Student: The target is the BppU N-terminal domain-containing protein from Sphingobium jiangsuense.

Target sequence: MRTERMDIRVYRNADYCEDWQLNDNIGAPIDLTGCTLDLKIRANAGQGSIVAAATIDLHDPENGIFTVTIDGASLSSVAGAGEIIRLAYDLRVTYPDGIQAIPVAGHIILTPGVTY

Starting minibinder: NEYEILEDGEIPNHFQLYYRKGSKKKGLGSDPSEWKVVPSDDVSLEIRQKLMEKQHELYQKYKNGELSKKERKKARRKIRKEMGKEFNKLMKEQ

Here is the predicted structure of the unmutated complex.
């Protein structure tokens, strides 16, 4: 299984909100009906407490489409407010039979804001 | 390298991620430029464009009563298999 690598830029004073679609190796949409999707953010992969979780709205499961929302304010506890901070994340899909996959992983690039 | 054509409910060996500005709209839409990809290749983009067109046509037929829900689901599966075969053909021709 091959995981897509993508970094997500999140400003502390703004929100990230995009529709994502999972597809197979030929670009055909995956039917996510009955699946559970989780995206968690930690300081480092495999270590420490969950810093935050994205809100995922699986509004079009037949087409493998869902909305990922990450509120900048939900990351307020992360130290280094004046710095660019890299946090680890992955997306986990749990299929109806209980099998789990990690289709996407990368870093949250937490960027300090100006307007606050 | 022959790409594996998935049956319904199978987990792919490789995922592709597409994304667009958050709109919470159902469906793929009719404009391929709405979606961005990490990463991309020309064959996959061509197959996706054909898939988008075919699925849009099925949705319109379903919405106007020309297809049942069951017939639409069956037709979508058939289209995915056809596009997988076309993908393999195009990959061999390169």
């Amino acid at each position: 299984m091959r995981t897509e690598r993508m970094d997500i830029r999140v400003y502390r004073n703004a929100d990230y909100c995009e529709d994502w679609q999972l597809n197979d190796n030929i670009g055909a949409p995956i039917d996510l009906t009955g699946c559970t999707l989780d995206l968690k953010i930690r300081a480092n992969a495999g270590q420490g407490s969950i810093v935050a979780a994205a809100t995922i709205d699986l509004h079009d499961p037949e087409n493998g489409i869902f909305t990922v929302t990450i509120d900048g304010a939900s990351l307020s506890s992360v130290a280094g407010a004046g710095e660019i901070i890299r946090l680890a994340y992955d997306l986990r899909v749990t299929y109806p039979d209980g099998i789990q996959a990690i289709p996407v992983a990368g870093h949250i690039i937490l960027t300090p804001g100006v307007t606050y | 390298n022959e790409y594996e054509i998935l049956e319904d409910g199978e987990i792919p060996n490789h995922f592709q991620l597409y994304y667009r500005k958050g709109s919470k709209k159902k469906g793929l839409g009719s404009d391929p430029s709405e979606w961005k990809v990490v990463p991309s290749d020309d064959v996959s983009l061509e197959i996706r464009q054909k898939l988008m067109e075919k699925q849009h046509e099925l949705y319109q037929k379903y919405k106007n009563g020309e297809l049942s829900k069951k017939e639409r689901k069956k037709a979508r599966r058939k289209i995915r298999k056809e596009m997988g075969k076309e993908f393999n053909k195009l990959m061999k021709e390169q």

Tutor: All structures and outcomes here are computed predictions, not measurements.

Student: The binder's Arg20 makes a salt bridge and a backbone hydrogen bond with target Asp19. With lysine in place of Arg20, should we expect improvement?

Tutor: No, expect a steep decline. No reliable binding arrangement emerges. Lysine keeps the charge, so arginine's reach or broad guanidinium group probably matters.

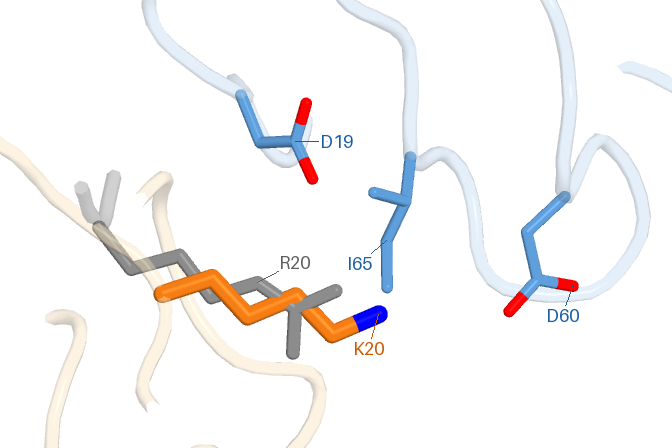
Lysine in place of Arg20 near target Asp19, Asp60 and Ile65, with the old side chain gray, the new orange and target residues blue. Each close-up shows one of several predicted models, with close polar atoms joined by dashes; the description keeps to bonds found in a majority of the models.

Student: The binder's Trp35 rests against target Asp19, Gln21 and Ile65. Would histidine in its place make a stronger or weaker candidate?

Tutor: Far weaker, the predictions suggest. The binder's placement becomes uncertain, perhaps because histidine's smaller, more polar ring cannot cover that patch.

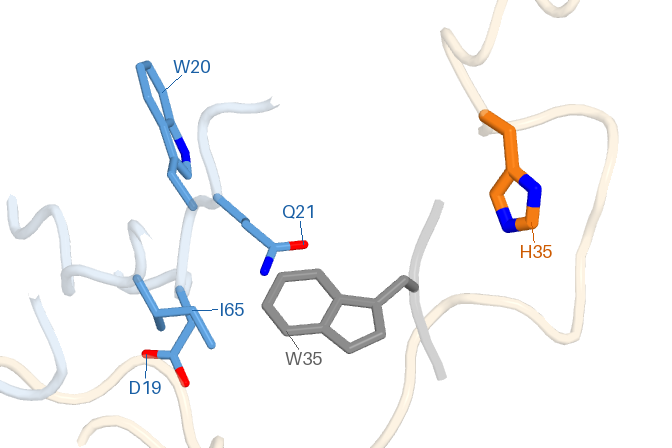
Histidine in place of Trp35, overlaid on the earlier pose, with target Asp19, Trp20, Gln21 and Ile65.

Student: The binder's His14 touches target Arg2 and Asn25, bonding backbone to backbone with the latter. Is tyrosine in its place predicted to be better?

Tutor: No, predicted worse. Tyrosine touches both residues but loses the backbone bond, so its bulk may shift this loop.

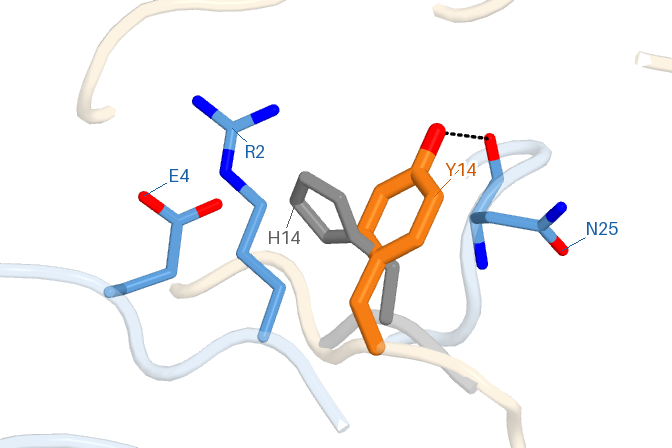
Tyrosine in place of His14, with target Arg2, Glu4 and Asn25.

Student: Arg48, in the binder's first helix, hydrogen-bonds to target Gln21 and Asn23. Which describes isoleucine in its place: stronger than the baseline, our best design so far, or weaker?

Tutor: Neither; predicted binding is equivalent. Isoleucine only grazes target Ile26 and Gly27, but added packing by binder Gln16 and Trp35 may offset the lost bonds. Arginine stays.

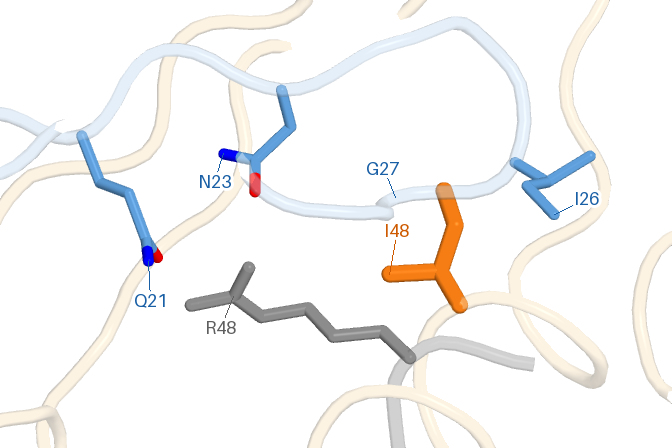
Isoleucine in place of Arg48, with target Gln21, Asn23, Ile26 and Gly27.

Student: Met83, in the binder's second helix, just brushes target Ile26. Should we expect lysine in its place to help?

Tutor: No, expect a decline. Lysine brushes the same residue, while binder Leu28 loses target Pro29. The local contacts don't explain this result.

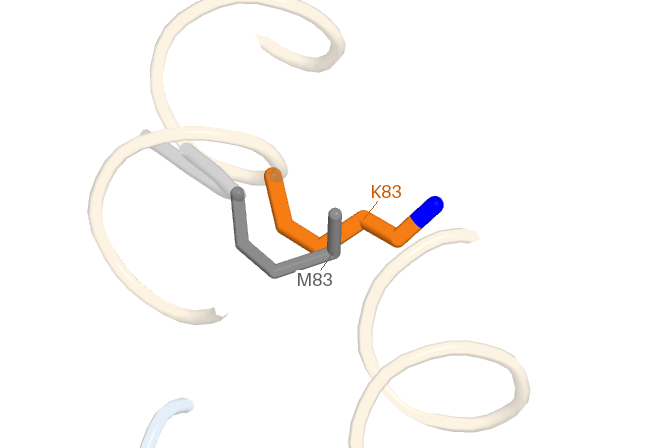
Lysine in place of Met83, with no target residue close enough to draw.

Student: The binder's loop residue Phe15 nestles among target Met1, Ile30, Ala101 and Pro103. Would serine in its place be stronger or weaker?

Tutor: Much weaker, by prediction, with no dependable model of the complex. Small, polar serine presumably leaves this hydrophobic patch unfilled.

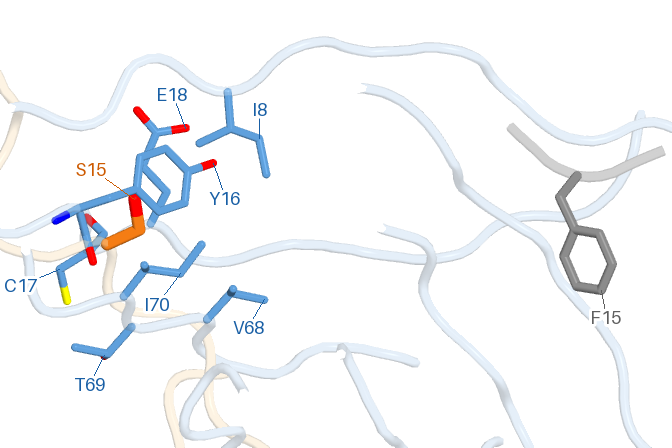
Serine in place of Phe15, overlaid on the earlier pose, with target residues including Ile8, Tyr16 and Val68.

Student: The binder's Gly22 shares a backbone hydrogen bond with target Cys17. Is alanine in its place predicted to bind better?

Tutor: Yes, predicted better, and it joins the baseline. Alanine lacks that bond but lies against target Cys17 and Glu18, while binder Arg80 gains bonds to target Asp24 and Pro29. The methyl group may fill a small space beside the loop.

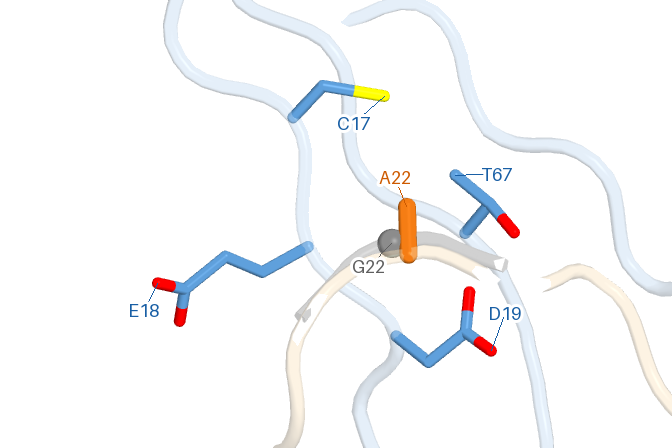
Alanine in place of Gly22, with target Cys17, Glu18, Asp19 and Thr67.

Student: The binder's loop residue Lys26 leans on target Asp60. Is methionine in its place stronger or weaker than the new baseline?

Tutor: Weaker, as modelled. Methionine touches target His59 and Asp60, but several contacts elsewhere disappear. A positive charge probably suits that aspartate better.

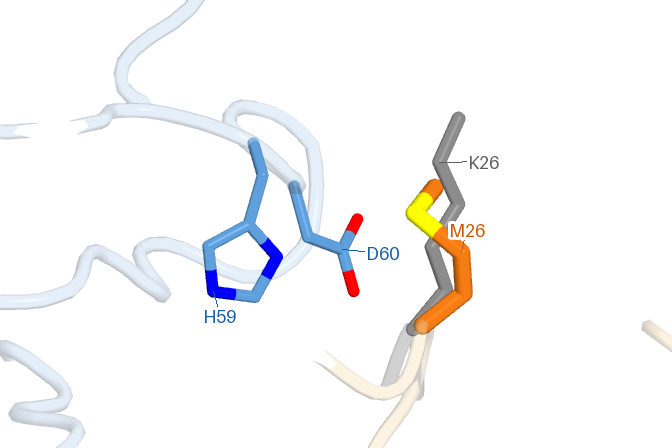
Methionine in place of Lys26, with target His59 and Asp60.

Student: The binder's Asn13 pairs its backbone with target Arg2. With aspartate in its place, should we expect improvement?

Tutor: No, expect a large decline, with no convincing docked position. A backbone contact doesn't explain that, though the added charge might disturb the loop.

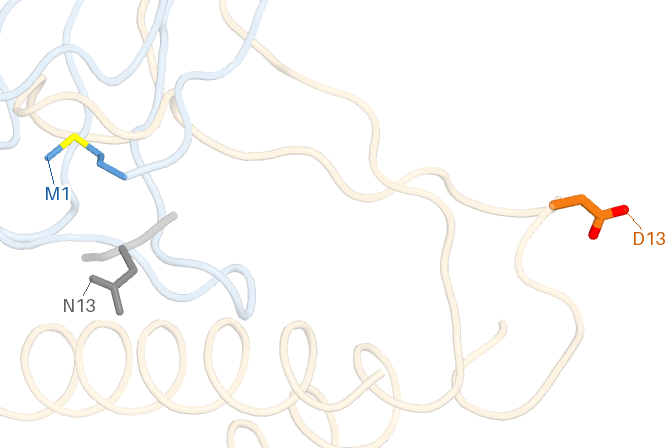
Aspartate in place of Asn13, overlaid on the earlier pose, with target Met1.

Student: Back to the binder's His14, beside target Arg2 and Asn25. Would aspartate in its place make a stronger or weaker candidate?

Tutor: Far weaker in the predictions, and the complex is uncertain despite the nearby arginine. Since tyrosine also does worse, histidine's particular size and polarity seem to fit here.

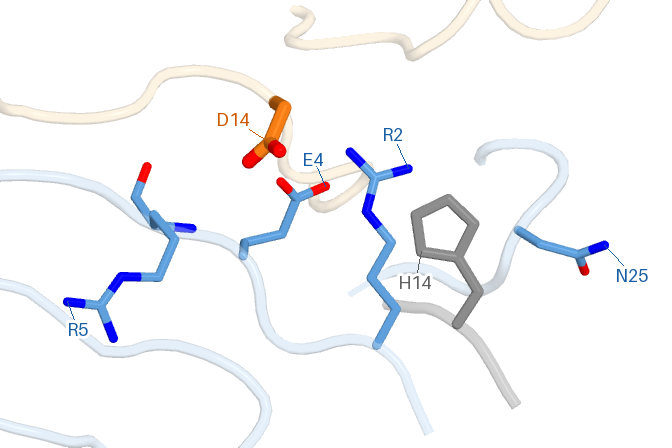
Aspartate in place of His14, overlaid on the earlier pose, with target Arg2, Glu4, Arg5 and Asn25.

Student: Leu51, in the binder's first helix, contacts target Ala28. Is tyrosine in its place predicted to be better?

Tutor: No, predicted worse. Tyrosine reaches target Gly27 too, but binder Lys24 loses target Asp57 and His59. The larger ring may nudge the binder out of position.

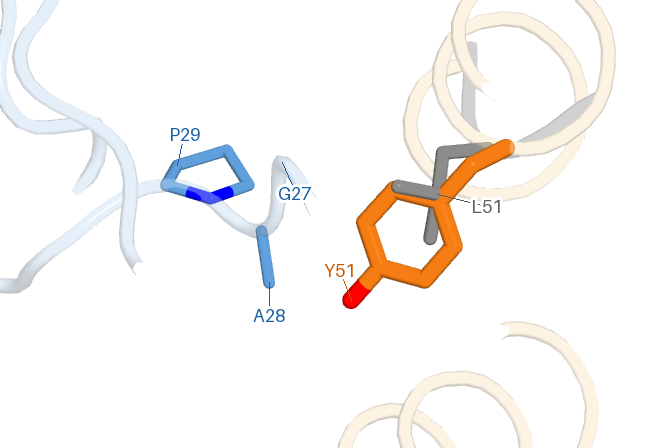
Tyrosine in place of Leu51, with the old binder overlaid on the new pose, near target Gly27, Ala28 and Pro29.

Student: In the same helix, Gln55 skims target Pro29 and Asn63. Is alanine in its place stronger or weaker than the baseline?

Tutor: Weaker, as computed. Alanine makes no consistent target contact, and binder Lys24 loses target His59. Glutamine's reach may matter more than its light contacts suggest.

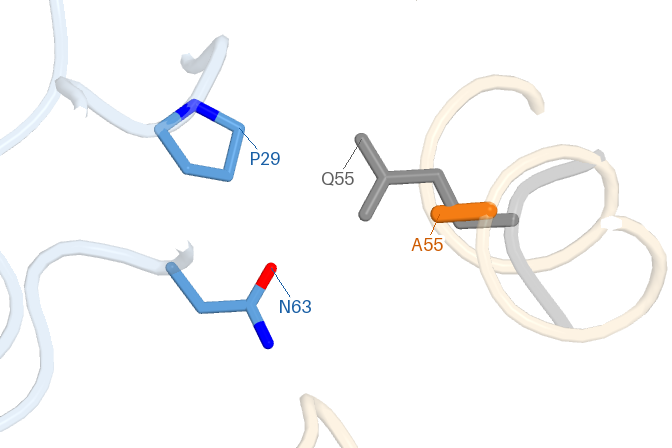
Alanine in place of Gln55, with target Pro29 and Asn63.

Student: This round revisits the binder's Phe15, among target Met1, Ile30, Ala101 and Pro103. Should we expect tryptophan in its place to help?

Tutor: No, expect no meaningful change. Tryptophan sits against target Leu22, Ile30 and Pro103 and bonds backbone to backbone with Arg2. Another large aromatic apparently serves equally well; phenylalanine stays.

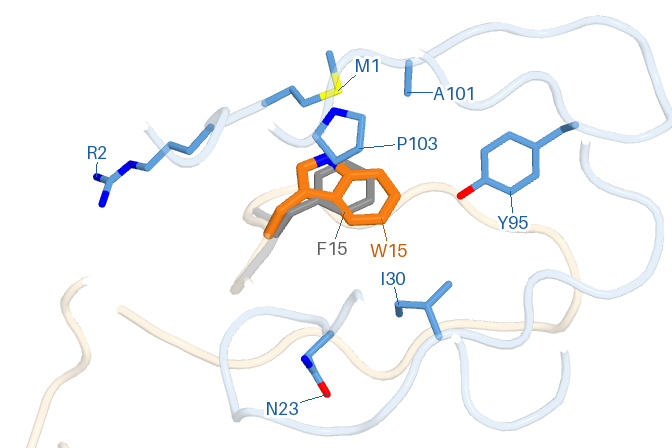
Tryptophan in place of Phe15, with target residues including Met1, Arg2, Ile30 and Pro103.

Student: The binder's Lys24 forms a salt bridge with target Asp57, touches His59 and Thr67, and bonds through its backbone to Asp19. Would isoleucine in its place be stronger or weaker?

Tutor: Weaker, the modelling suggests. Isoleucine has no lasting target contact, and binder Ser23, Lys26 and Leu28 also lose contacts. Lysine likely helps anchor this loop.

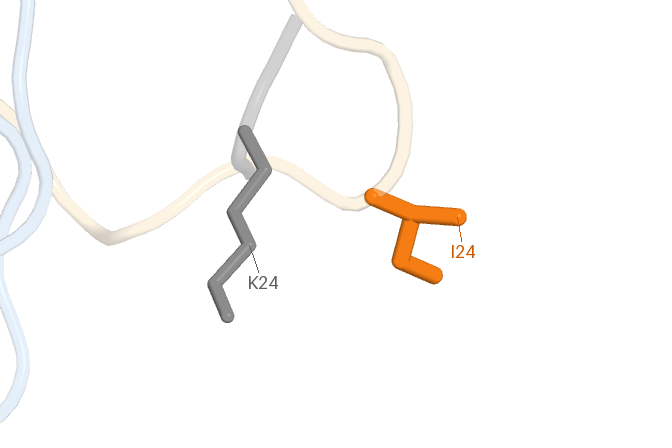
Isoleucine in place of Lys24, with the old binder overlaid on the new pose and no target residue close enough to draw.

Student: Is threonine in place of the binder's Phe15, on the patch around target Ile30 and Pro103, predicted to be better?

Tutor: No, predicted far worse, without a credible bound arrangement. Together with serine and tryptophan, this points to a need for hydrophobic bulk.

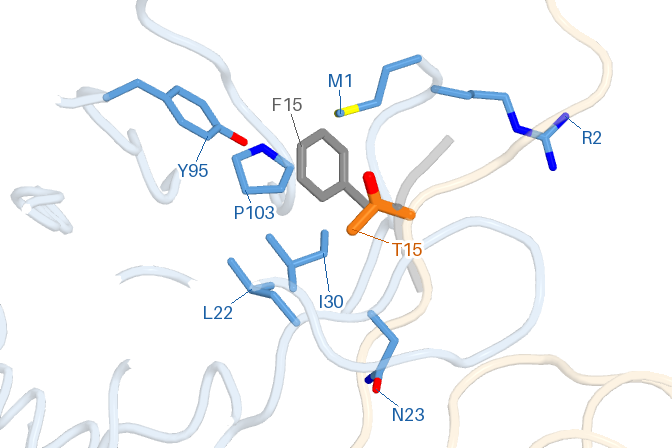
Threonine in place of Phe15, with target residues including Met1, Leu22, Ile30 and Pro103.

Student: The binder's loop residue Lys63 has no regular contact with the target. Is tyrosine in its place stronger or weaker than the baseline?

Tutor: Much stronger, by prediction, and it is carried forward. Tyrosine hydrogen-bonds to target Glu62, while binder Leu17, Tyr18 and Val38 gain contacts and Tyr3 and Phe15 lose some. The new anchor may seat the whole binder better.

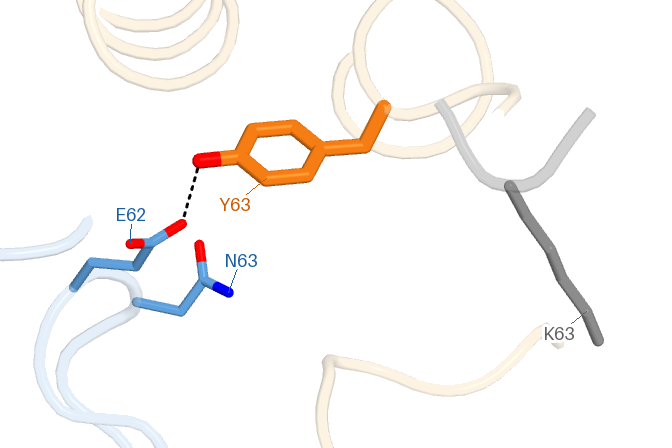
Tyrosine in place of Lys63, with the old binder overlaid on the new pose, near target Glu62 and Asn63.

Student: In this baseline, the binder's Trp35 still covers target Asp19, Gln21 and Ile65. Should we expect histidine in its place to help now?

Tutor: No, expect a sharp decline again, with no trustworthy placement. The gains elsewhere apparently cannot replace tryptophan's broad ring.

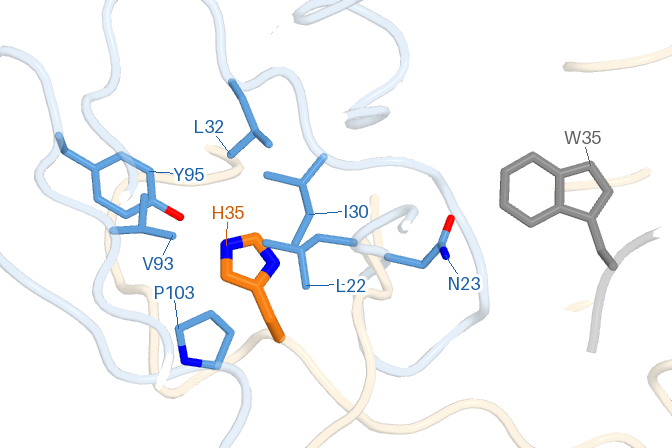
Histidine in place of Trp35, overlaid on the earlier pose, with target residues including Leu22, Ile30 and Tyr95.

Student: The binder's Ala22 lies against target Cys17 and Glu18. Would valine in its place make a stronger or weaker candidate?

Tutor: Far weaker, the predictions indicate, and the binding geometry is unresolved. A space that suits a methyl group is probably too tight for branched valine.

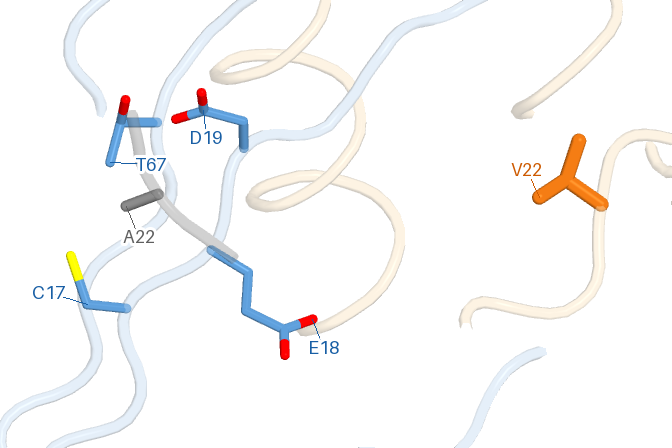
Valine in place of Ala22, overlaid on the earlier pose, with target Cys17, Glu18, Asp19 and Thr67.

Student: Which design comes out best?

Tutor: The one with two substitutions, alanine in place of Gly22 and tyrosine in place of Lys63. It is predicted to be far better than the start, with a confidently modelled interface.

Final sequence: NEYEILEDGEIPNHFQLYYRKASKKKGLGSDPSEWKVVPSDDVSLEIRQKLMEKQHELYQKYYNGELSKKERKKARRKIRKEMGKEFNKLMKEQ

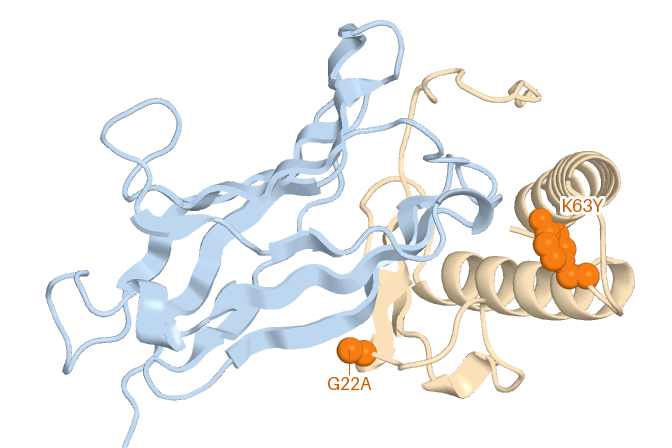
The final complex, target pale blue and binder pale orange, with binder Ala22 and Tyr63 as orange spheres.

Student: What does this target want from a binder?

Tutor: The predictions favor a binder strand, Gln16 to Arg20, paired with the target's strand from Asp19 to Asn23, with arginine at binder position 20 for the salt bridge. Around it, they favor large aromatics: phenylalanine or tryptophan at 15 against target Ile30 and Pro103, and tryptophan at 35 over target Gln21 and Ile65.

In the binder's loops, they favor alanine at 22, tyrosine at 63 to reach target Glu62, and keeping Asn13, His14, Lys24 and Lys26. In its helices, Leu51, Gln55 and Met83 beat the alternatives tried, while position 48 tolerates isoleucine.

They weigh most heavily against small polar residues at binder position 15, aspartate at 13 or 14, histidine at 35, and even such modest-looking changes as lysine at 20 or valine at 22.